The target is exodeoxyribonuclease III from Holothuria leucospilota.

Target sequence: MSADLTIVSYNARGLRQPKIRRQLFAYLHSRNFDICCIQETHSSFSDEKYWENEWGGKVLFSHGDTNSRGVCILLKPSINYEIIKLDTHTFGRYIFIDVLLNEQVYTLVCLYGPNNDTPVFFSNISSKLLSFRGGSIVLAGDFNFVFNLEHDKKGGNCNTNFKTRTECLALMTSHHLLAIWRERNPCLKYFTWSSNITPGIHCRLDFLPCCKTFVSCHK

Starting minibinder sequence: DEPEVVEVEVDGVRIEAEIYRRGDLFNVVLRKGDRRYPYTLLFAREDPEEQRRLLREAIAFRAREVAEA

Backbone model:
């Protein structure tokens, strides 16, 4: 019997202020999920203990600069898990984790994509995934590009970050990932439907979405 | 205790890695000049030889990024 795994993603646009952070953490505790990926934490190494005390559970960090980048993974204290592999980014743009839950290993990547056209970011992610192939793969986060087939088809109306988007699509093909994309436009009340190829895995966005979509896969 | 120190050279740029181990957890500090770039690795359920291989691979991968920073 496999257990469901619910993963949510949220771009916080800065959580340096403790009052705002505590309000977010209280809200997140009221929601039904196992793991939350947060982008643009603006977190620092010296504050990790305060974040964990405020959350009341495990928090994994990749710090950026004081006012930019940063990602974290929040794990609810109520779930039984074992972290068996971890690799954090030195510049605050990703965290790779292999987590064991109910005897099944999931590879989760929490990411915050580059603002400029930087295809090497996703080729590096793709390469690193080969060393993490211990289970089902889930990419979650803010991919930081806008996808629009009409603009791509026209050529002259190509949006920025074309090469980055192309490399991300190549990554999804190479690793057999199912993508759910959402442009930065009016938030939907309920998030992307979980489309799950792997039995017992549900990937969804549980907040009012103001940000880019996340990707899930089945191995 | 005292960290293990490994030197990596990328395109003429010297990067030092200070490795602080606690069981299966590795806190790594990459140094380029006077700049420091900390990050964390965990390799549970691997024997020591495999942990060393994974650690070296991870440091090499990250040193390339730091060399360009």
């Amino acid at each position: 019997m496999s257990a469901d795994l619910t993963i949510v993603s949220y771009n916080a646009r800065g959580l340096r202020q403790p009052k705002i952070r505590r309000q977010l953490f209280a809200y997140l505790h009221s929601r039904n999920f196992d793991i939350c990926c947060i982008q643009e934490t603006h977190s620092s190494f010296s504050d990790e203990k305060y974040w964990e005390n405020e959350w009341g559970g495990k928090v994994l960090f990749s710090h950026g600069d004081t006012n930019s980048r940063g990602v974290c993974i929040l794990l609810k204290p109520s779930i039984n898990y074992e972290i068996i592999k971890l690799d954090t980014h030195t510049f605050g743009r990703y965290i790779f984790i292999d987590v064991l839950l109910n005897e099944q290993v999931y590879t989760l990547v929490c990411l915050y994509g580059p603002n400029n056209d930087t295809p090497v970011f996703f080729s590096n992610i793709s390469s690193k995934l080969l060393s993490f192939r211990g289970g089902s793969i889930v990419l979650a986060g803010d991919f930081n590009f806008v996808f629009n087939l009409e603009h791509d088809k026209k050529g002259g109306n190509c949006n920025t970050n074309f090469k980055t988007r192309t490399e991300c699509l190549a990554l999804m093909t190479s690793h057999h990932l199912l993508a759910i994309w959402r442009e930065r436009n009016p938030c939907l009340k309920y998030f992307t439907w979980s489309s799950n190829i792997t039995p017992g895995i549900h990937c969804r966005l549980d907040f009012l979405p103001c940000c880019k979509t996340f990707v899930s896969c089945h191995k | 205790d005292e960290p293990e120190v490994v030197e990596v050279e990328v395109d003429g740029v010297r990067i030092e890695a200070e490795i602080y181990r606690r069981g299966d957890l590795f806190n790594v500090v990459l140094r380029k000049g006077d700049r420091r770039y900390p990050y964390t690795l965990l390799f549970a359920r691997e024997d020591p030889e495999e942990q060393r291989r994974l650690l070296r691979e991870a440091i090499a991968f990250r040193a390339r990024e730091v060399a360009e920073a």

Every structure and every effect on binding described here comes from computation, not experiment.

The first mutant is Y39H+A44Y. The binder's Tyr39, on its fourth strand, rests against target Thr90, while Ala44, in the following loop, touches target Ile84 and shares a backbone hydrogen bond with it. The pair is predicted to weaken binding greatly, and the starting design remains the incumbent, the best so far. No reliable bound structure emerges. Tyrosine may be too bulky at 44, but either edit could be responsible.

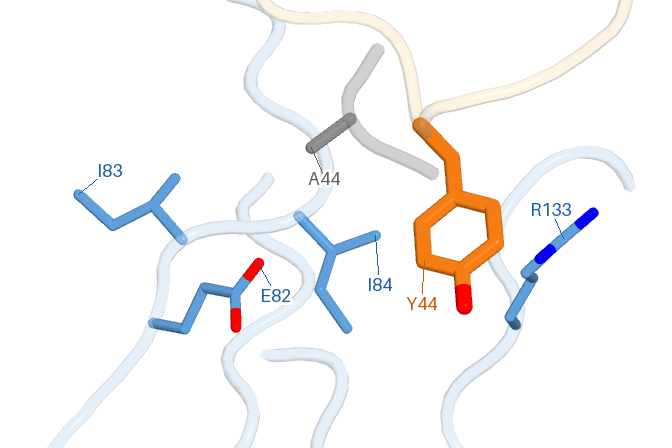
A44Y near target Glu82, Ile83 and Ile84, with the old side chain gray, the new one orange and target residues blue. Each close-up shows one of several predicted models, with close polar atoms joined by dashes; the text follows the consensus of the predictions, so the two can differ.

R62M changes an arginine on the binder's helix that forms a salt bridge with target Asp87, hydrogen-bonds to the Thr88 backbone and touches Thr90. The mutant ranks far lower and cannot be placed on the target with confidence. Methionine offers length without hydrogen-bond donors, which this site probably needs.

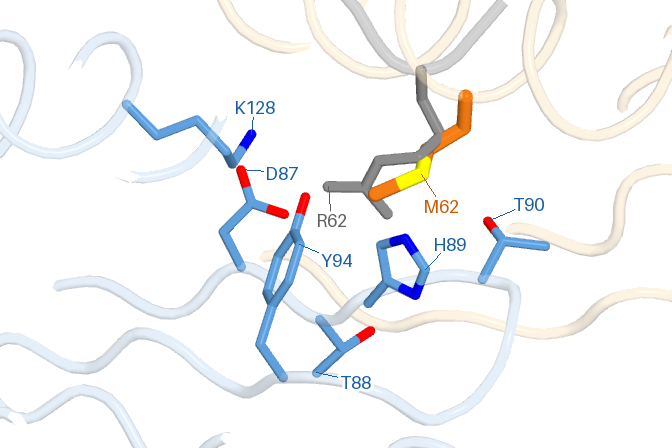
R62M among target Asp87, Thr88, Thr90 and Lys128.

P38V+Y39F alters neighbors on the binder's fourth strand, where Pro38 grazes target Thr90 and Tyr39 leans on it. Predicted binding strengthens greatly, making this the incumbent. Val38 reaches target Phe45, while Phe39 only brushes the target. On the binder's helix, Arg62 gains a hydrogen bond to target Thr90 and Glu65 meets target Phe91, although binder Phe43 and Phe61 lose contacts. The binder may settle differently, but neither edit can be credited alone.

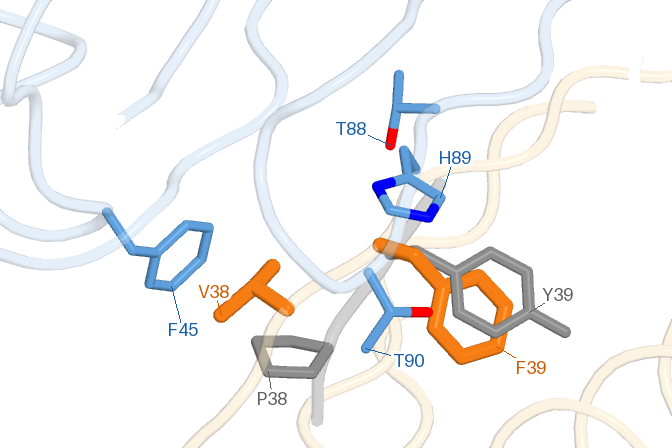
P38V+Y39F beside target Phe45, Thr88, His89 and Thr90.

G23Y+L42V involves binder Gly23, a loop residue with no lasting target contact, and Leu42, a strand residue that touches target Ile83, Ile84 and Leu86. The ranking hardly moves, so the incumbent stays. Val42 keeps the backbone hydrogen bond to target Leu86 and lies against Ile83, Lys85 and Leu86, suggesting that a smaller side chain suffices.

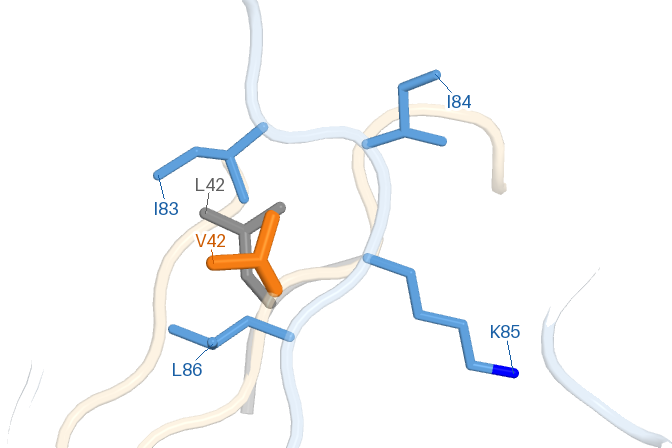
L42V against target Ile83 through Leu86.

L42E+R62E puts acids in place of binder Leu42, on that hydrophobic patch, and Arg62, the partner of target Asp87. This mutant ranks far lower, with no dependable model of the complex. Repulsion between Glu62 and Asp87 is plausible, as is a cost for placing charge against the patch.

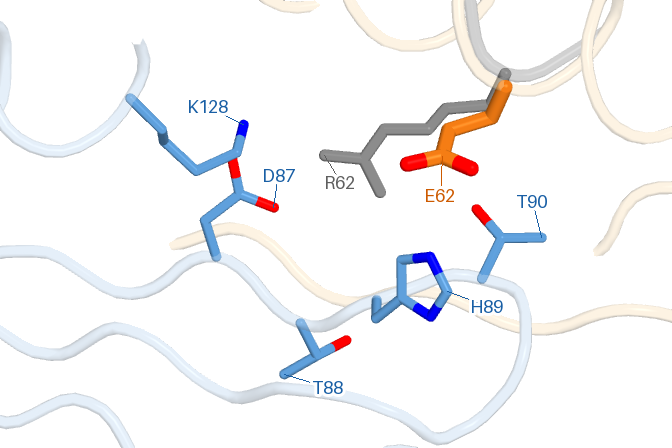
R62E laid onto the earlier design's pose, near target Asp87, Thr90 and Lys128.

R62Q puts a neutral amide in place of binder Arg62, which bonds to target Asp87, Thr88 and Thr90 but also lies near the positive Lys128. The edit is predicted to strengthen binding and is carried forward. Gln62 hydrogen-bonds to target Asp87 and the backbones of Thr88 and Thr90, and touches His89. Binder Val38 also gains a backbone hydrogen bond to Thr90. The salt bridge thus looks dispensable: glutamine probably supplies the hydrogen bonding that methionine lacks while avoiding repulsion from Lys128.

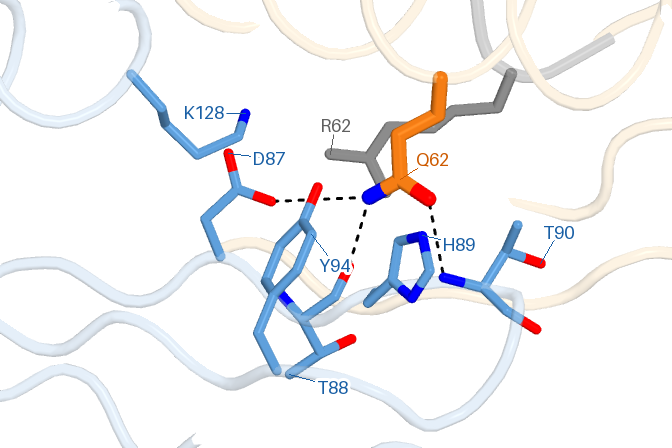
R62Q with target Asp87 through Thr90 and Lys128.

In F61N+A69G, the binder gives up a helix phenylalanine lying against target Asn124 and Lys128, and a terminal alanine touching target Phe91. The mutant ranks lower than the incumbent. Neither new residue holds a steady contact, and binder Gln62 loses its bond to target Asp87. Reduced packing at either site could explain the decline.

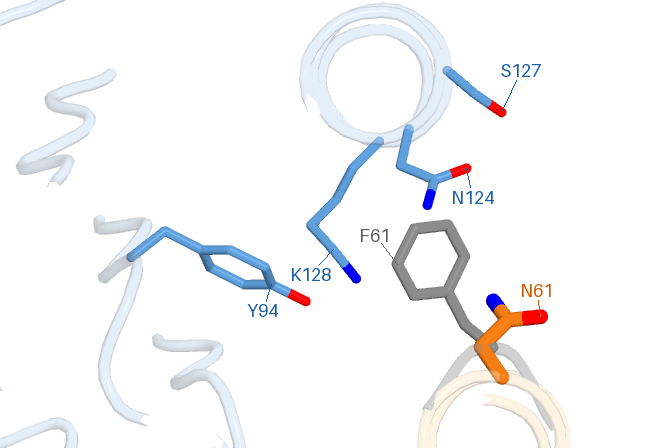
F61N facing target Tyr94, Asn124 and Lys128.

E65N shortens and neutralizes a binder helix residue that hydrogen-bonds to target His89 and sits against both His89 and Phe91. A large weakening of binding is predicted. Asn65 retains only Phe91, and the losses spread: binder Tyr37 and Val38 give up contacts with target Thr90, and Gln62 trades its bond to Asp87 for one to Thr90. Asparagine is probably too short to reach His89.

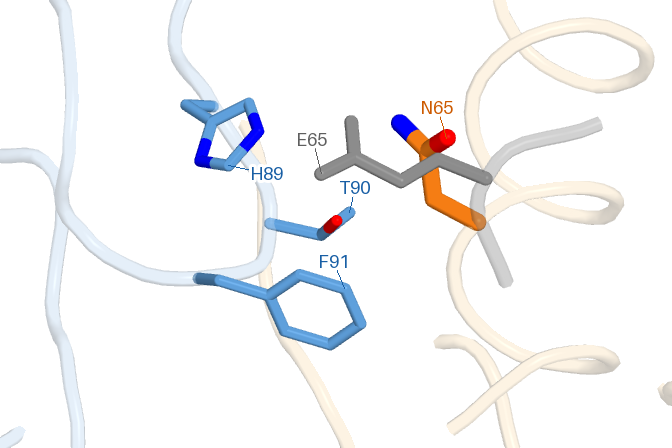
E65N beside target His89, Thr90 and Phe91.

A58I+F61Y enlarges two binder helix residues: Ala58, which skims target Asp87, and Phe61, which rests on target Asn124 and Lys128. The result ranks far lower. Ile58 now presses on Asp87, and Tyr61 hydrogen-bonds to Asn124 but leaves Lys128. Binder Gln62 again loses its bond to Asp87, perhaps through crowding by isoleucine or a shift caused by tyrosine. New contacts need not repay the ones they displace.

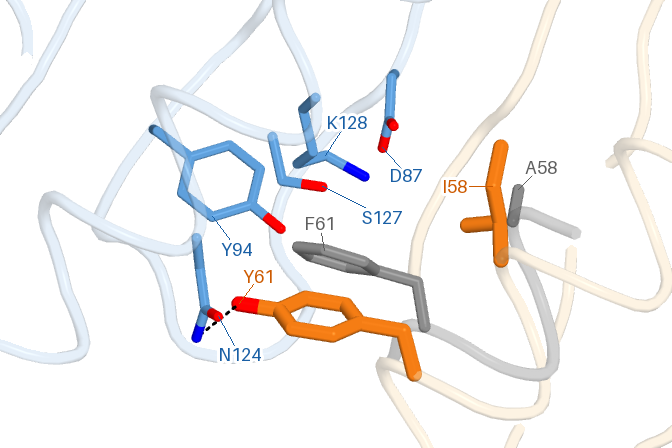
A58I+F61Y near target Asp87, Asn124 and Lys128.

E16R+V38P reverses a charge on the binder's second strand, which makes no steady target contact at position 16, and restores proline at 38, where valine's backbone bonds to target Thr90. This mutant ranks higher and becomes the incumbent. Pro38 keeps that bond and binder Tyr37 adds its own backbone bond to Thr90, while Arg16 stays out of contact. Proline may shape the strand favorably, or the charge may act at a distance; the two effects are not separated.

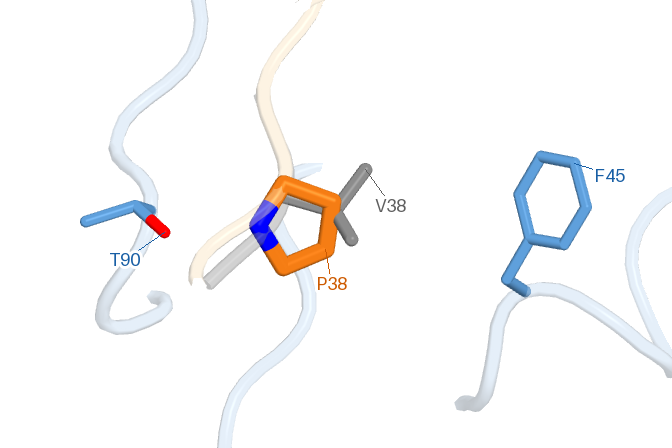
V38P next to target Phe45 and Thr90.

F39S+F43Y edits two rings on the binder's fourth strand, Phe39 against target Thr90 and Phe43 against target Lys85. Binding is predicted to weaken sharply, and no trustworthy bound arrangement is found. Serine may remove bulk that supports the strand, or the added hydroxyl at 43 may fit poorly.

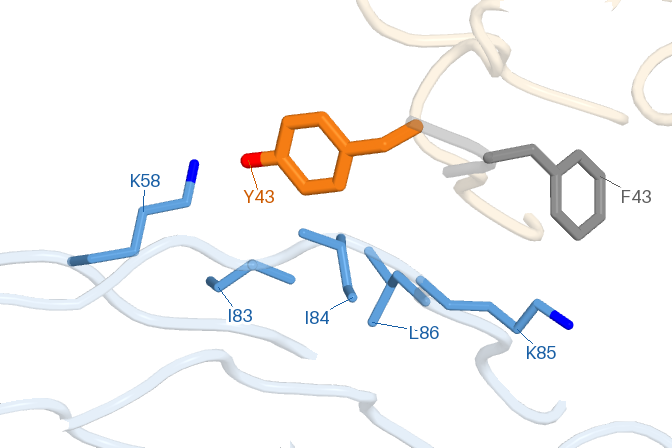
F43Y laid onto the earlier design's pose, near target Lys58, Ile84 and Lys85.

Y37H+T40Y changes binder Tyr37, which touches target Thr90 and Phe91, and Thr40, which touches target Leu86 and bonds through its backbone to Thr88. Predicted binding is about the same, and neither edit is kept. His37 preserves tyrosine's contacts. Tyr40 exchanges Leu86 for target Phe45 and Glu48, hydrogen-bonding to the latter. The backbone bonds to Thr88 persist and may matter more than the side chain.

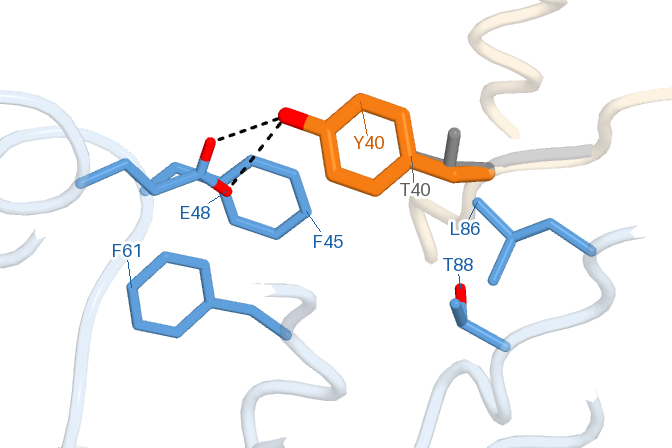
T40Y among target Phe45, Glu48, Leu86 and Thr88.

T40S removes a methyl group from that same binder threonine beside target Leu86. The mutant ranks level with the incumbent and is set aside. Ser40 loses Leu86 but keeps the backbone bonds to target Thr88, again suggesting that the main chain does the work.

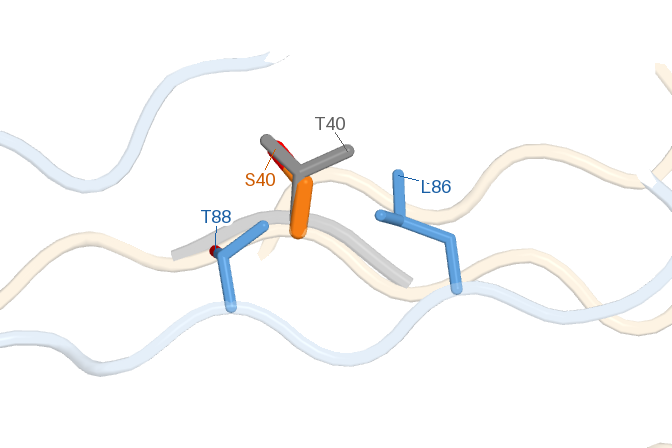
T40S beside target Leu86 and Thr88.

L42R introduces a positive charge where binder Leu42 meets target Ile83 and Leu86. Little change in binding is predicted, so leucine stays. Arg42 touches both residues, keeps the backbone pairing with Leu86 and adds a hydrogen bond to the Ile83 backbone. Its hydrocarbon stem probably stands in for leucine.

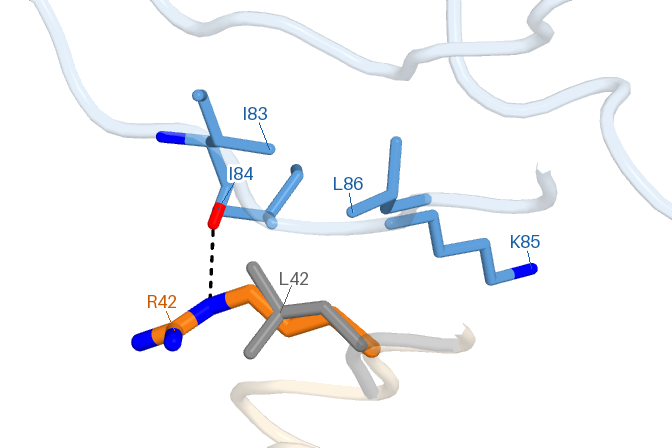
L42R along target Ile83 through Leu86.

F39I replaces the binder ring resting on target Thr90 with a branched aliphatic group. The ranking is essentially unchanged, as is the incumbent. Ile39 makes only glancing contacts, and binder Tyr37 loses its backbone bond to Thr90. Apparently neither that bond nor an aromatic ring at 39 is essential.

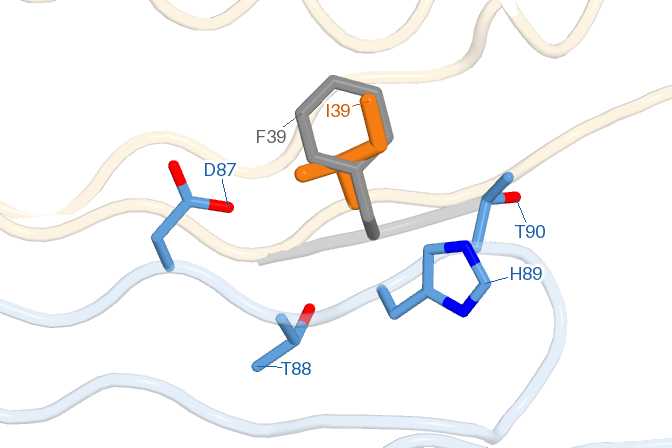
F39I near target Asp87, Thr88 and Thr90.

F61M puts a flexible hydrophobic chain where binder Phe61 meets target Asn124 and Lys128. It ranks alongside the incumbent and is not adopted. Met61 keeps only the Asn124 contact, which suggests that a nonpolar group can serve here without a ring.

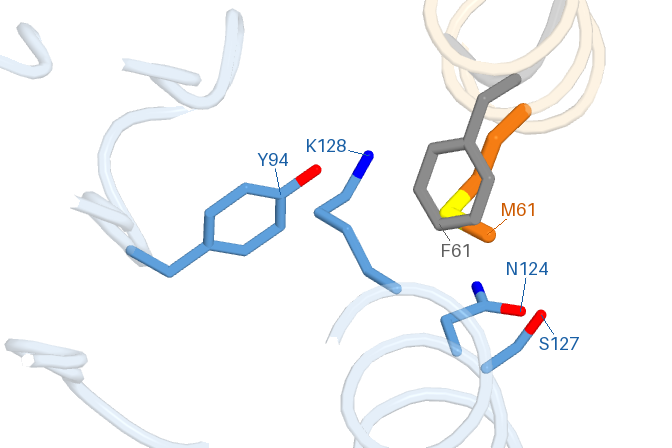
F61M facing target Asn124, Ser127 and Lys128.

The best design overall carries E16R+Y39F+R62Q, with position 38 back at its original proline. It is predicted to bind far more strongly than the starting design, and its interface is modelled with confidence.

Final sequence: DEPEVVEVEVDGVRIRAEIYRRGDLFNVVLRKGDRRYPFTLLFAREDPEEQRRLLREAIAFQAREVAEA

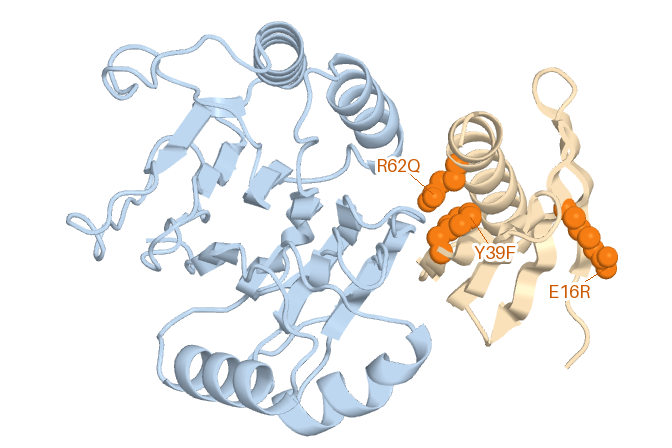
The whole final complex, with the target pale blue, the binder pale orange and side chains that differ from the start as orange spheres.

For this target, the predictions favor a binder strand that pairs with target Ile84, Leu86 and Thr88 through the backbones of binder positions 44, 42 and 40. Side chains there have latitude: threonine, serine or tyrosine at 40, and leucine, valine or arginine at 42. The best design also has small Ala44, Phe43 against target Lys85, and Arg45 paired with target Glu82. Near target Thr90, a ring at binder position 37 and a hydrophobic residue at 39 appear suitable.

The binder's helix is more demanding. The predictions favor a hydrogen-bond donor at 62, preferably neutral glutamine, to engage target Asp87 and the nearby backbone. They also favor glutamate at 65 to reach target His89, and phenylalanine or methionine at 61, with Val66 and Ala69 resting on target Phe91. They argue directly against methionine at 62 and asparagine at 65. On the less certain evidence of paired edits, they also discourage acids at 42 and 62, histidine or serine at 39, added bulk at 44 or 58, and polar groups at 61.